Editing a minibinder against an acyl-CoA thioesterase

The target was an acyl-CoA thioesterase from Myxococcota, possibly one domain of the full protein: MAFRTTLKIRFGHEDHAGIVYFPRFLHFFHCAFEDFFDAQGHPYKQVLDEAGFGWPAVHLDVDFQSPLRFGDRFDIDVWVEELGTKSATFAYRGSVAGRLVATARITVACIDMQRFRGVPIPEVYRALFERFREPPAPLDGSSAS

The starting binder had 63 residues: MRVTLSGSDDVEDLDELIEIYEEFLKKADTVTNPEELKLLIEIIEYAFDELAEIVEIYIKKKQ

Predicted complex (target, then binder):
């Protein structure tokens, strides 16, 4: 399956033109990555601070399509496109009411925070990621395309 | 507009992670489109902010 979360674009997320500058989509995609862990009973802060695993990006493929605006409800679909021994590729699709805004593919490496070493993804997280291997249903065809 | 930053996904230690992030910076030298460069720099900045958080947590654990 794919995981979905929705973020409301608030005052302070925009630039002076009233639109969200597109690098901020990575911030929102990171929020969705945290929400994914949180929703599965593994609070992201505890994963870092207590379980001791970090997930730095080692590959980023970002495609920006259209802007976000103040008051938008930004739907983010998250799934695991590739799952390696020590890394995982998370795919993101951001949309507003079915209009595609941005996509990303972000590969993260699993880091043991105790020694700062790359390690195989612990089975608890591997099993979690395995449940989310399918992309979301297609959005309606965009007439703006 | 599409931008890709790539490194090895087989990371052994901090030195290899730093090498990957150095490769991200070298990508900027190959980009001539100003809007693409701006996106690339912002993505690199995001990646370094993420790395900095991880390193900060690691340092705290050593104390």
């Amino acid at each position: 399956m794919a995981f979905r979360t929705t973020l409301k674009i608030r005052f302070g997320h925009e630039d002076h033109a009233g639109i969200v500058y597109f690098p901020r989509f990575l911030h929102f995609f990171h929020c969705a990555f945290e929400d994914f862990f949180d929703a599965q009973g593994h609070p992201y802060k505890q994963v870092l601070d207590e379980a001791g695993f970090g997930w730095p990006a080692v590959h980023l493929d970002v495609d920006f399509q259209s802007p976000l605006r103040f008051g938008d409800r930004f739907d983010i679909d998250v799934w695991v496109e590739e799952l390696g021994t020590k890394s995982a590729t998370f795919a993101y699709r951001g949309s507003v009411a079915g209009r595609l805004v941005a996509t990303a593919r972000i590969t993260v490496a699993c880091i043991d925070m105790q020694r700062f070493r790359g390690v195989p993804i612990p089975e608890v997280y591997r099993a979690l990621f395995e449940r989310f291997r399918e992309p979301p249903a297609p959005l309606d065809g965009s007439s703006a395309s | 507009m599409r931008v890709t930053l790539s490194g090895s996904d087989d990371v052994e230690d901090l030195d290899e992670l730093i090498e990957i992030y150095e490769e991200f910076l070298k990508k900027a030298d190959t980009v001539t489109n100003p809007e693409e460069l701006k996106l690339l720099i912002e993505i690199i900045e995001y990646a370094f902010d993420e790395l900095a958080e991880i390193v900060e947590i690691y340092i705290k654990k050593k104390q």

The site centered on a target strand running from V58 to F64, which paired with the binder's opening strand. The binder's two helices lay against the neighboring surface, including the target's L26, H30, L48, P56, M113 and F116. Nothing here was measured; every structure and outcome is a prediction. Each mutant was built on and compared with the baseline, the best design up to that point. Edited residues are the binder's, and the residues they touch are the target's.

The first mutant combined L14K and F24Q in the first helix, where L14 had rested on F116 and F24 on V58 and L60. On a quick pass, the pair seemed to hurt predicted binding badly. No reliable complex emerged, perhaps because two hydrophobic contacts had turned polar at once.

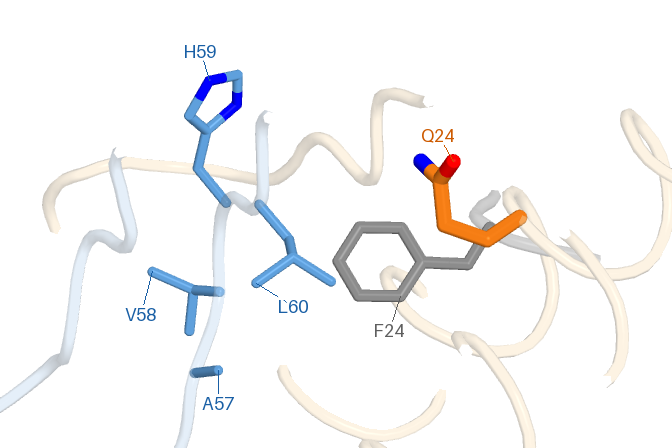
F24Q near the target's V58 and L60, with the old side chain gray, the new one orange and target residues blue. These views use one predicted model apiece and draw its polar contacts as dashes; the text follows the consensus of the predictions, so the two can differ.

V3Y changed a strand residue whose backbone hydrogen-bonded to V62. The computed binding verdict was steady. Tyrosine kept that bond and reached F64, but a few contacts elsewhere slipped, possibly cancelling the gain.

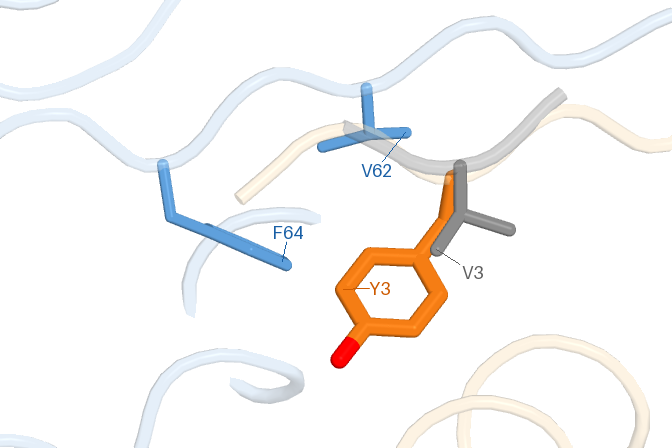
V3Y with the target's V62 and F64.

Next came T4H and V11W. T4 had hydrogen-bonded to D61, while V11 touched A109 and bonded through its backbone to K86. Relative to the baseline, the predicted interaction was far weaker. The binder could not be placed with confidence. Tryptophan may have been too bulky, though histidine could share the blame.

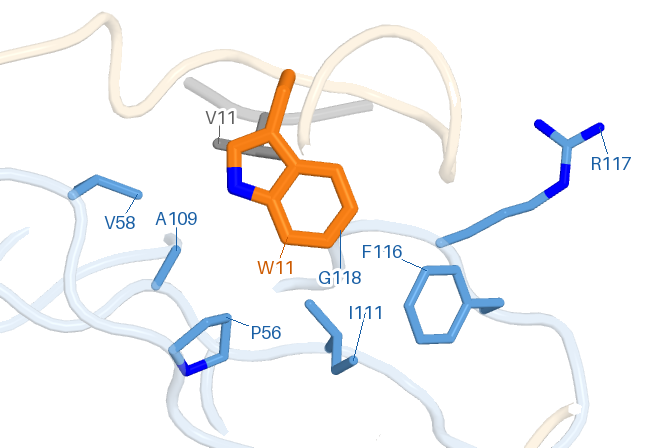
V11W among the target's V58, A109, I111 and F116.

S6P and S8R replaced a serine bonded to H59 and another that grazed V58. The mutant roughly kept the baseline's modelled strength. Both new residues made only glancing contact, and several nearby polar links disappeared. A new salt bridge from the binder's D13 to R117 may have compensated.

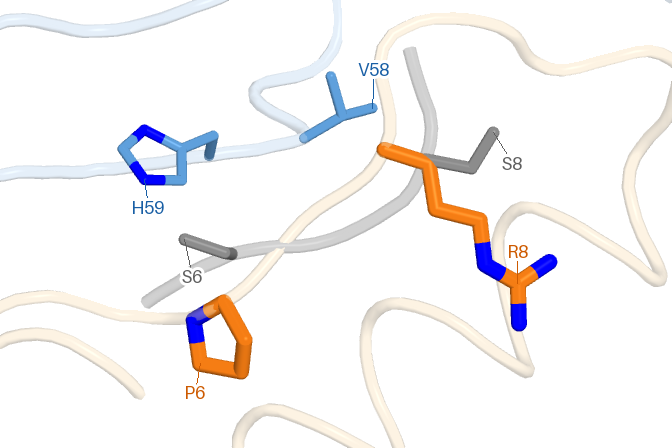
S6P and S8R beside the target's V58 and H59.

In the second helix, Y46F was paired with I57V. Y46 had lain against L26, H30 and L60, and I57 against L48 and M113. Predicted binding was better than the baseline's, and both edits were carried forward. Each kept its partners, and F46 added H27. Shedding a hydroxyl may suit that partly hydrophobic patch, but neither edit was tested alone.

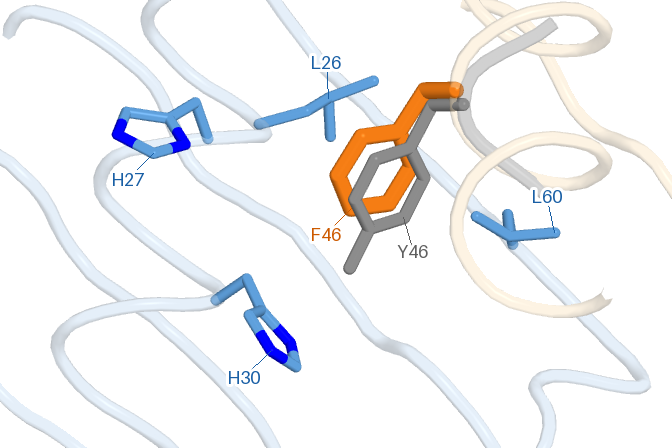
Y46F with the target's L26, H27, H30 and L60.

T4I, V11I, D13S and K38R arrived together. T4 had bonded to D61, V11 had touched A109 and I111 with a backbone bond to G118, D13 had skimmed F116 and R117, and K38 had leaned on the target's Y21. At first look, the set seemed to help modelled binding, and all four joined the baseline. I4 now simply rested against D61, I11 kept I111 and G118, S13 brushed F116, and R38 lay on F22. The binder's E50 and E53 also picked up P56 and L48. No single change clearly explained the gain.

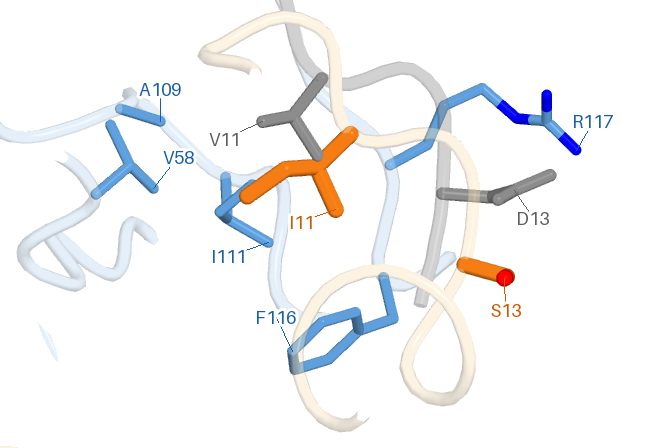
V11I and D13S near the target's A109, I111, F116 and R117.

L17Y and E53Y followed. L17 had sat on P56 and F116, while E53 touched L48 close to the like-charged E34. The predicted verdict was much worse. Y53 kept L48, but Y17 lost P56, and the binder's Y21 lost its hydrogen bond to the A57 backbone. Any relief of charge repulsion was apparently outweighed.

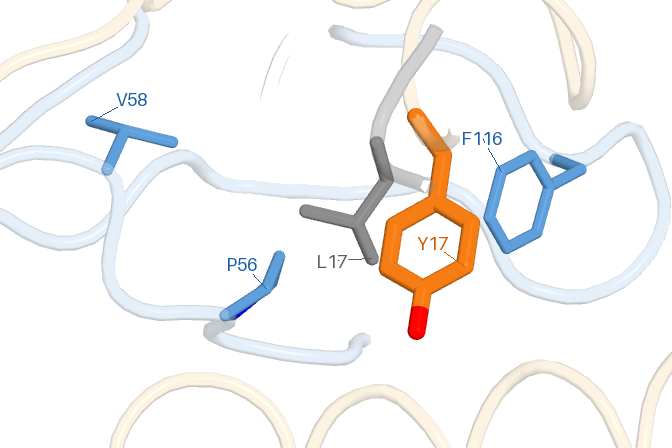
L17Y with the target's P56, V58 and F116.

S6E and K60R changed the serine bonded to H59 and a lysine with no lasting target contact. Against the baseline, they made the computed interaction weaker. E6 touched H59 without a hydrogen bond, and R60 formed a salt bridge with D49, which evidently was not enough.

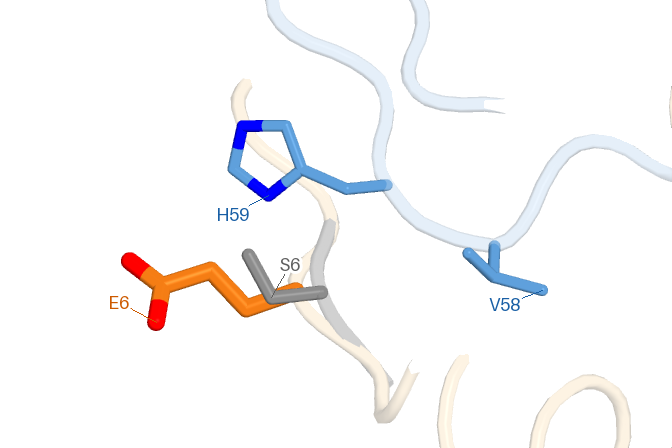
S6E and the target's V58 and H59.

L17Y was then tried alone, again replacing the leucine on P56 and F116. The mutant lost a great deal of predicted strength. Tyrosine touched both partners this time, yet the bond from the binder's Y21 to A57 broke again. The larger ring probably nudged the first helix out of place.

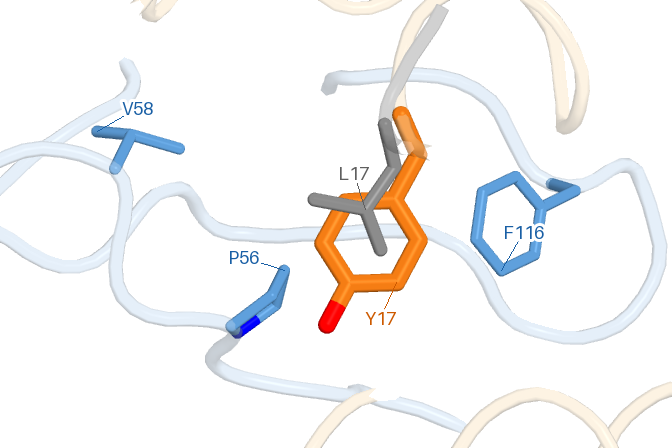
L17Y by itself, with the target's P56, V58 and F116.

A47Q lengthened a second-helix residue that had no steady target contact. Modelled binding was worse than the baseline's. Glutamine bonded to the A57 backbone and touched L60, but the binder's I43 and F46 both lost L60. The new side chain seems to have crowded out useful hydrophobic packing.

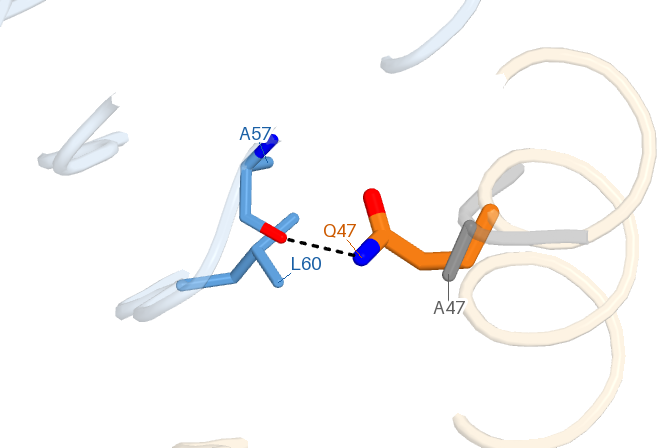
A47Q with the target's A57 and L60.

L5S came with E42P. L5 had paired with L60 through its backbone, and E42 had touched F22 and L26 while hydrogen-bonding to the backbone of F25 and L26. The quick read was a severe drop in predicted binding, with no trustworthy placement. Proline cannot make glutamate's side-chain bonds and tends to disrupt helices, and serine may have loosened the strand.

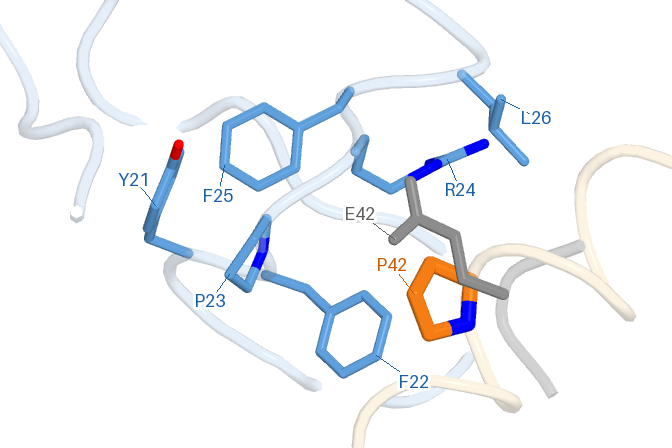
E42P beside the target's Y21 through L26.

Another mutant combined L17Y, D29F, E42D and K61Y. L17 and E42 had the contacts just described, D29 had no steady partner, and K61 touched M113 and bonded to the D49 backbone. The computed verdict was far worse. Y17, D42 and Y61 retained most of the old contacts and F29 made none, while the binder's I43, F46 and E50 each lost one. L17Y could account for the drop, so the other edits were hard to judge.

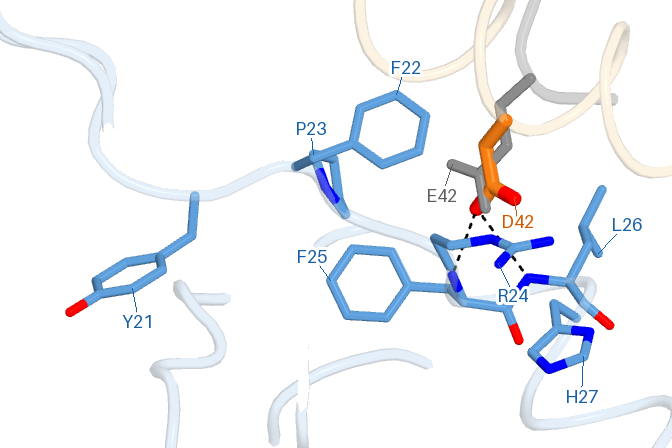
E42D beside the target's Y21 through H27.

Y21M and E42I altered the binder's tyrosine bonded to A57 and its glutamate bonded to F25 and L26. Relative to the baseline, the predicted interaction became much weaker. M21 had no stable contact, and I42 touched only P23. Neither side chain can replace those hydrogen bonds, which probably left target backbone groups unsatisfied.

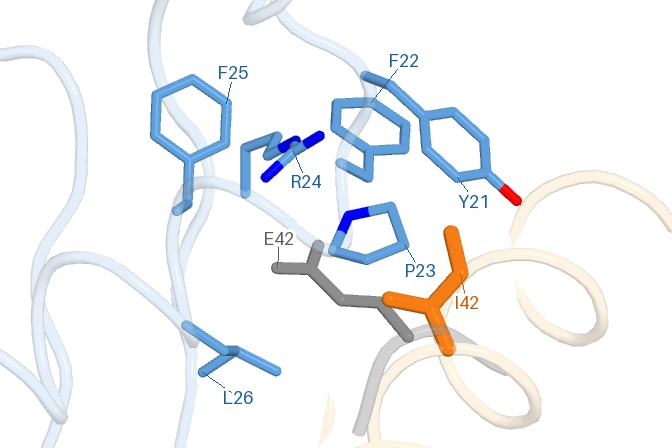
E42I near the target's F22, P23, F25 and L26.

L39M and E53F replaced a leucine that grazed F22, V62 and F64 and the glutamate on L48. This mutant lost modelled strength against the baseline. M39 settled against F22, P23 and F64, and F53 kept L48, but the binder's R38 lost F22 and I43 lost L60. The added contacts may have come at their neighbors' expense.

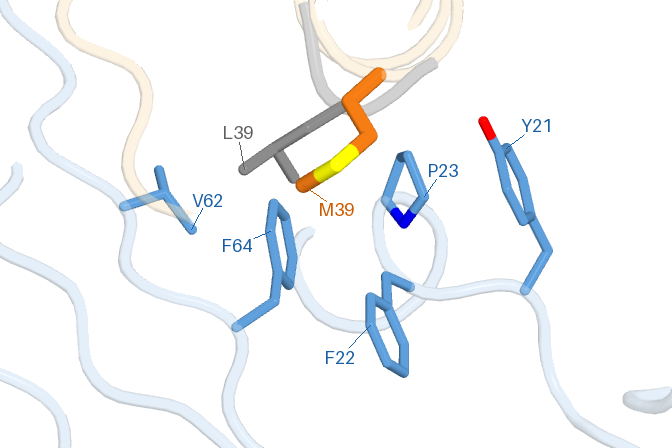
L39M with the target's F22, P23, V62 and F64.

S6E was also tried alone, at the serine bonded to H59. Predicted binding was worse than the baseline's. Here glutamate both touched H59 and kept the hydrogen bond, so the contacts did not explain the loss. Extra negative charge near the target's D61 is one possibility.

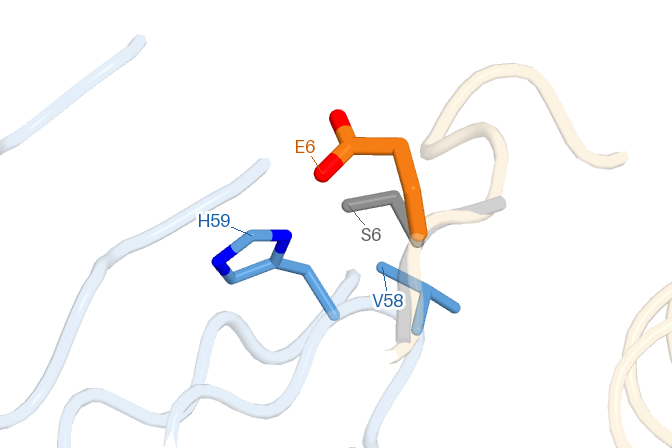
S6E by itself, beside the target's V58 and H59.

I54Y changed a second-helix residue lying on P56, M113 and F116. On a quick pass, it seemed to help computed binding, and it entered the baseline. Tyrosine kept all three partners, added L48 and G54, and hydrogen-bonded to Y44 and the W55 backbone. The pocket apparently had room for a ring and polar partners for its hydroxyl.

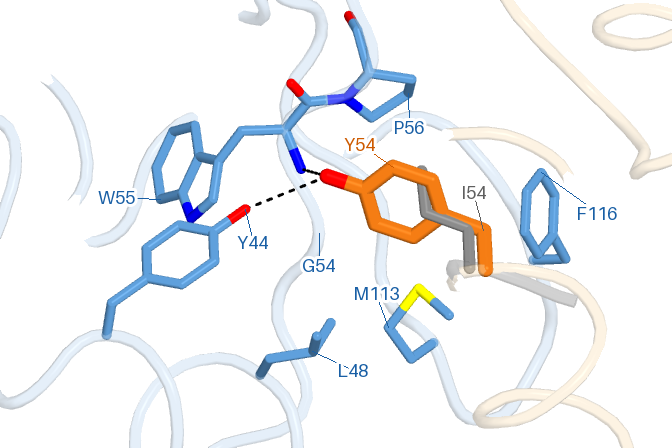
I54Y among the target's Y44, L48, W55, P56, M113 and F116.

L5F, R38I, Y54S and Y58A were combined. L5 had paired with L60, R38 had touched F22, Y54 had filled the pocket just described, and Y58 had covered M113, R115 and F116. The predicted verdict was far worse, and no dependable complex formed. Removing two large rings from one patch was a plausible cause, though the other edits may have contributed.

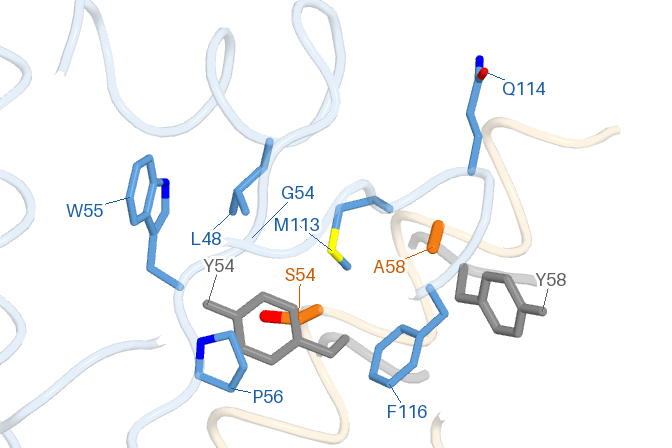
Y54S and Y58A near the target's L48, P56, M113 and F116.

The best design carried T4I, V11I, D13S, K38R, Y46F, I54Y and I57V. It had a confidently modelled interface and was predicted to bind far better than the start: MRVILSGSDDIESLDELIEIYEEFLKKADTVTNPEELRLLIEIIEFAFDELAEYVEVYIKKKQ

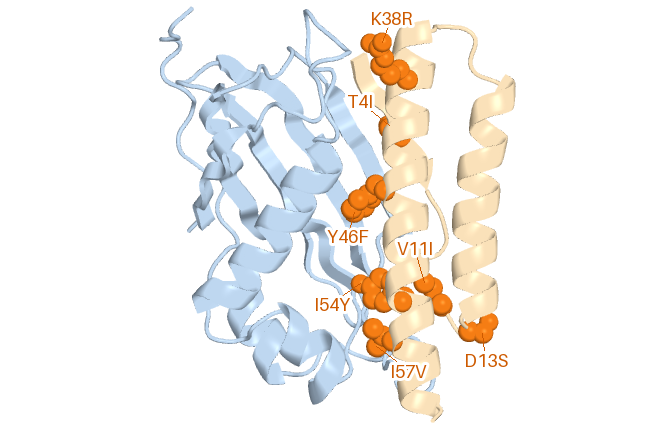
The whole final complex, with the target pale blue, the binder pale orange and side chains that differ from the start as orange spheres.

The predictions favor a binder that pairs its opening strand with the target's V58 to F64 and covers the hydrophobic patches alongside. In the binder, I43 and F46 cover the target's L26 and L60, while L14, L17, V57 and Y58 gather around its M113 and F116. The clearest single gain was tyrosine at binder position 54, supplying both packing and hydrogen bonds. The models also favor leucine at 17, a small residue at 47 and, less certainly, hydrogen-bonding side chains at 21 and 42.

They disfavor tyrosine at 17, glutamate at 6 and glutamine at 47. Combinations that stripped hydrophobic bulk from 14 and 24, or from 54 and 58, also fared poorly. Added contacts were no guarantee of better predicted binding, especially when the binder's I43 lost its hold on the target's L60.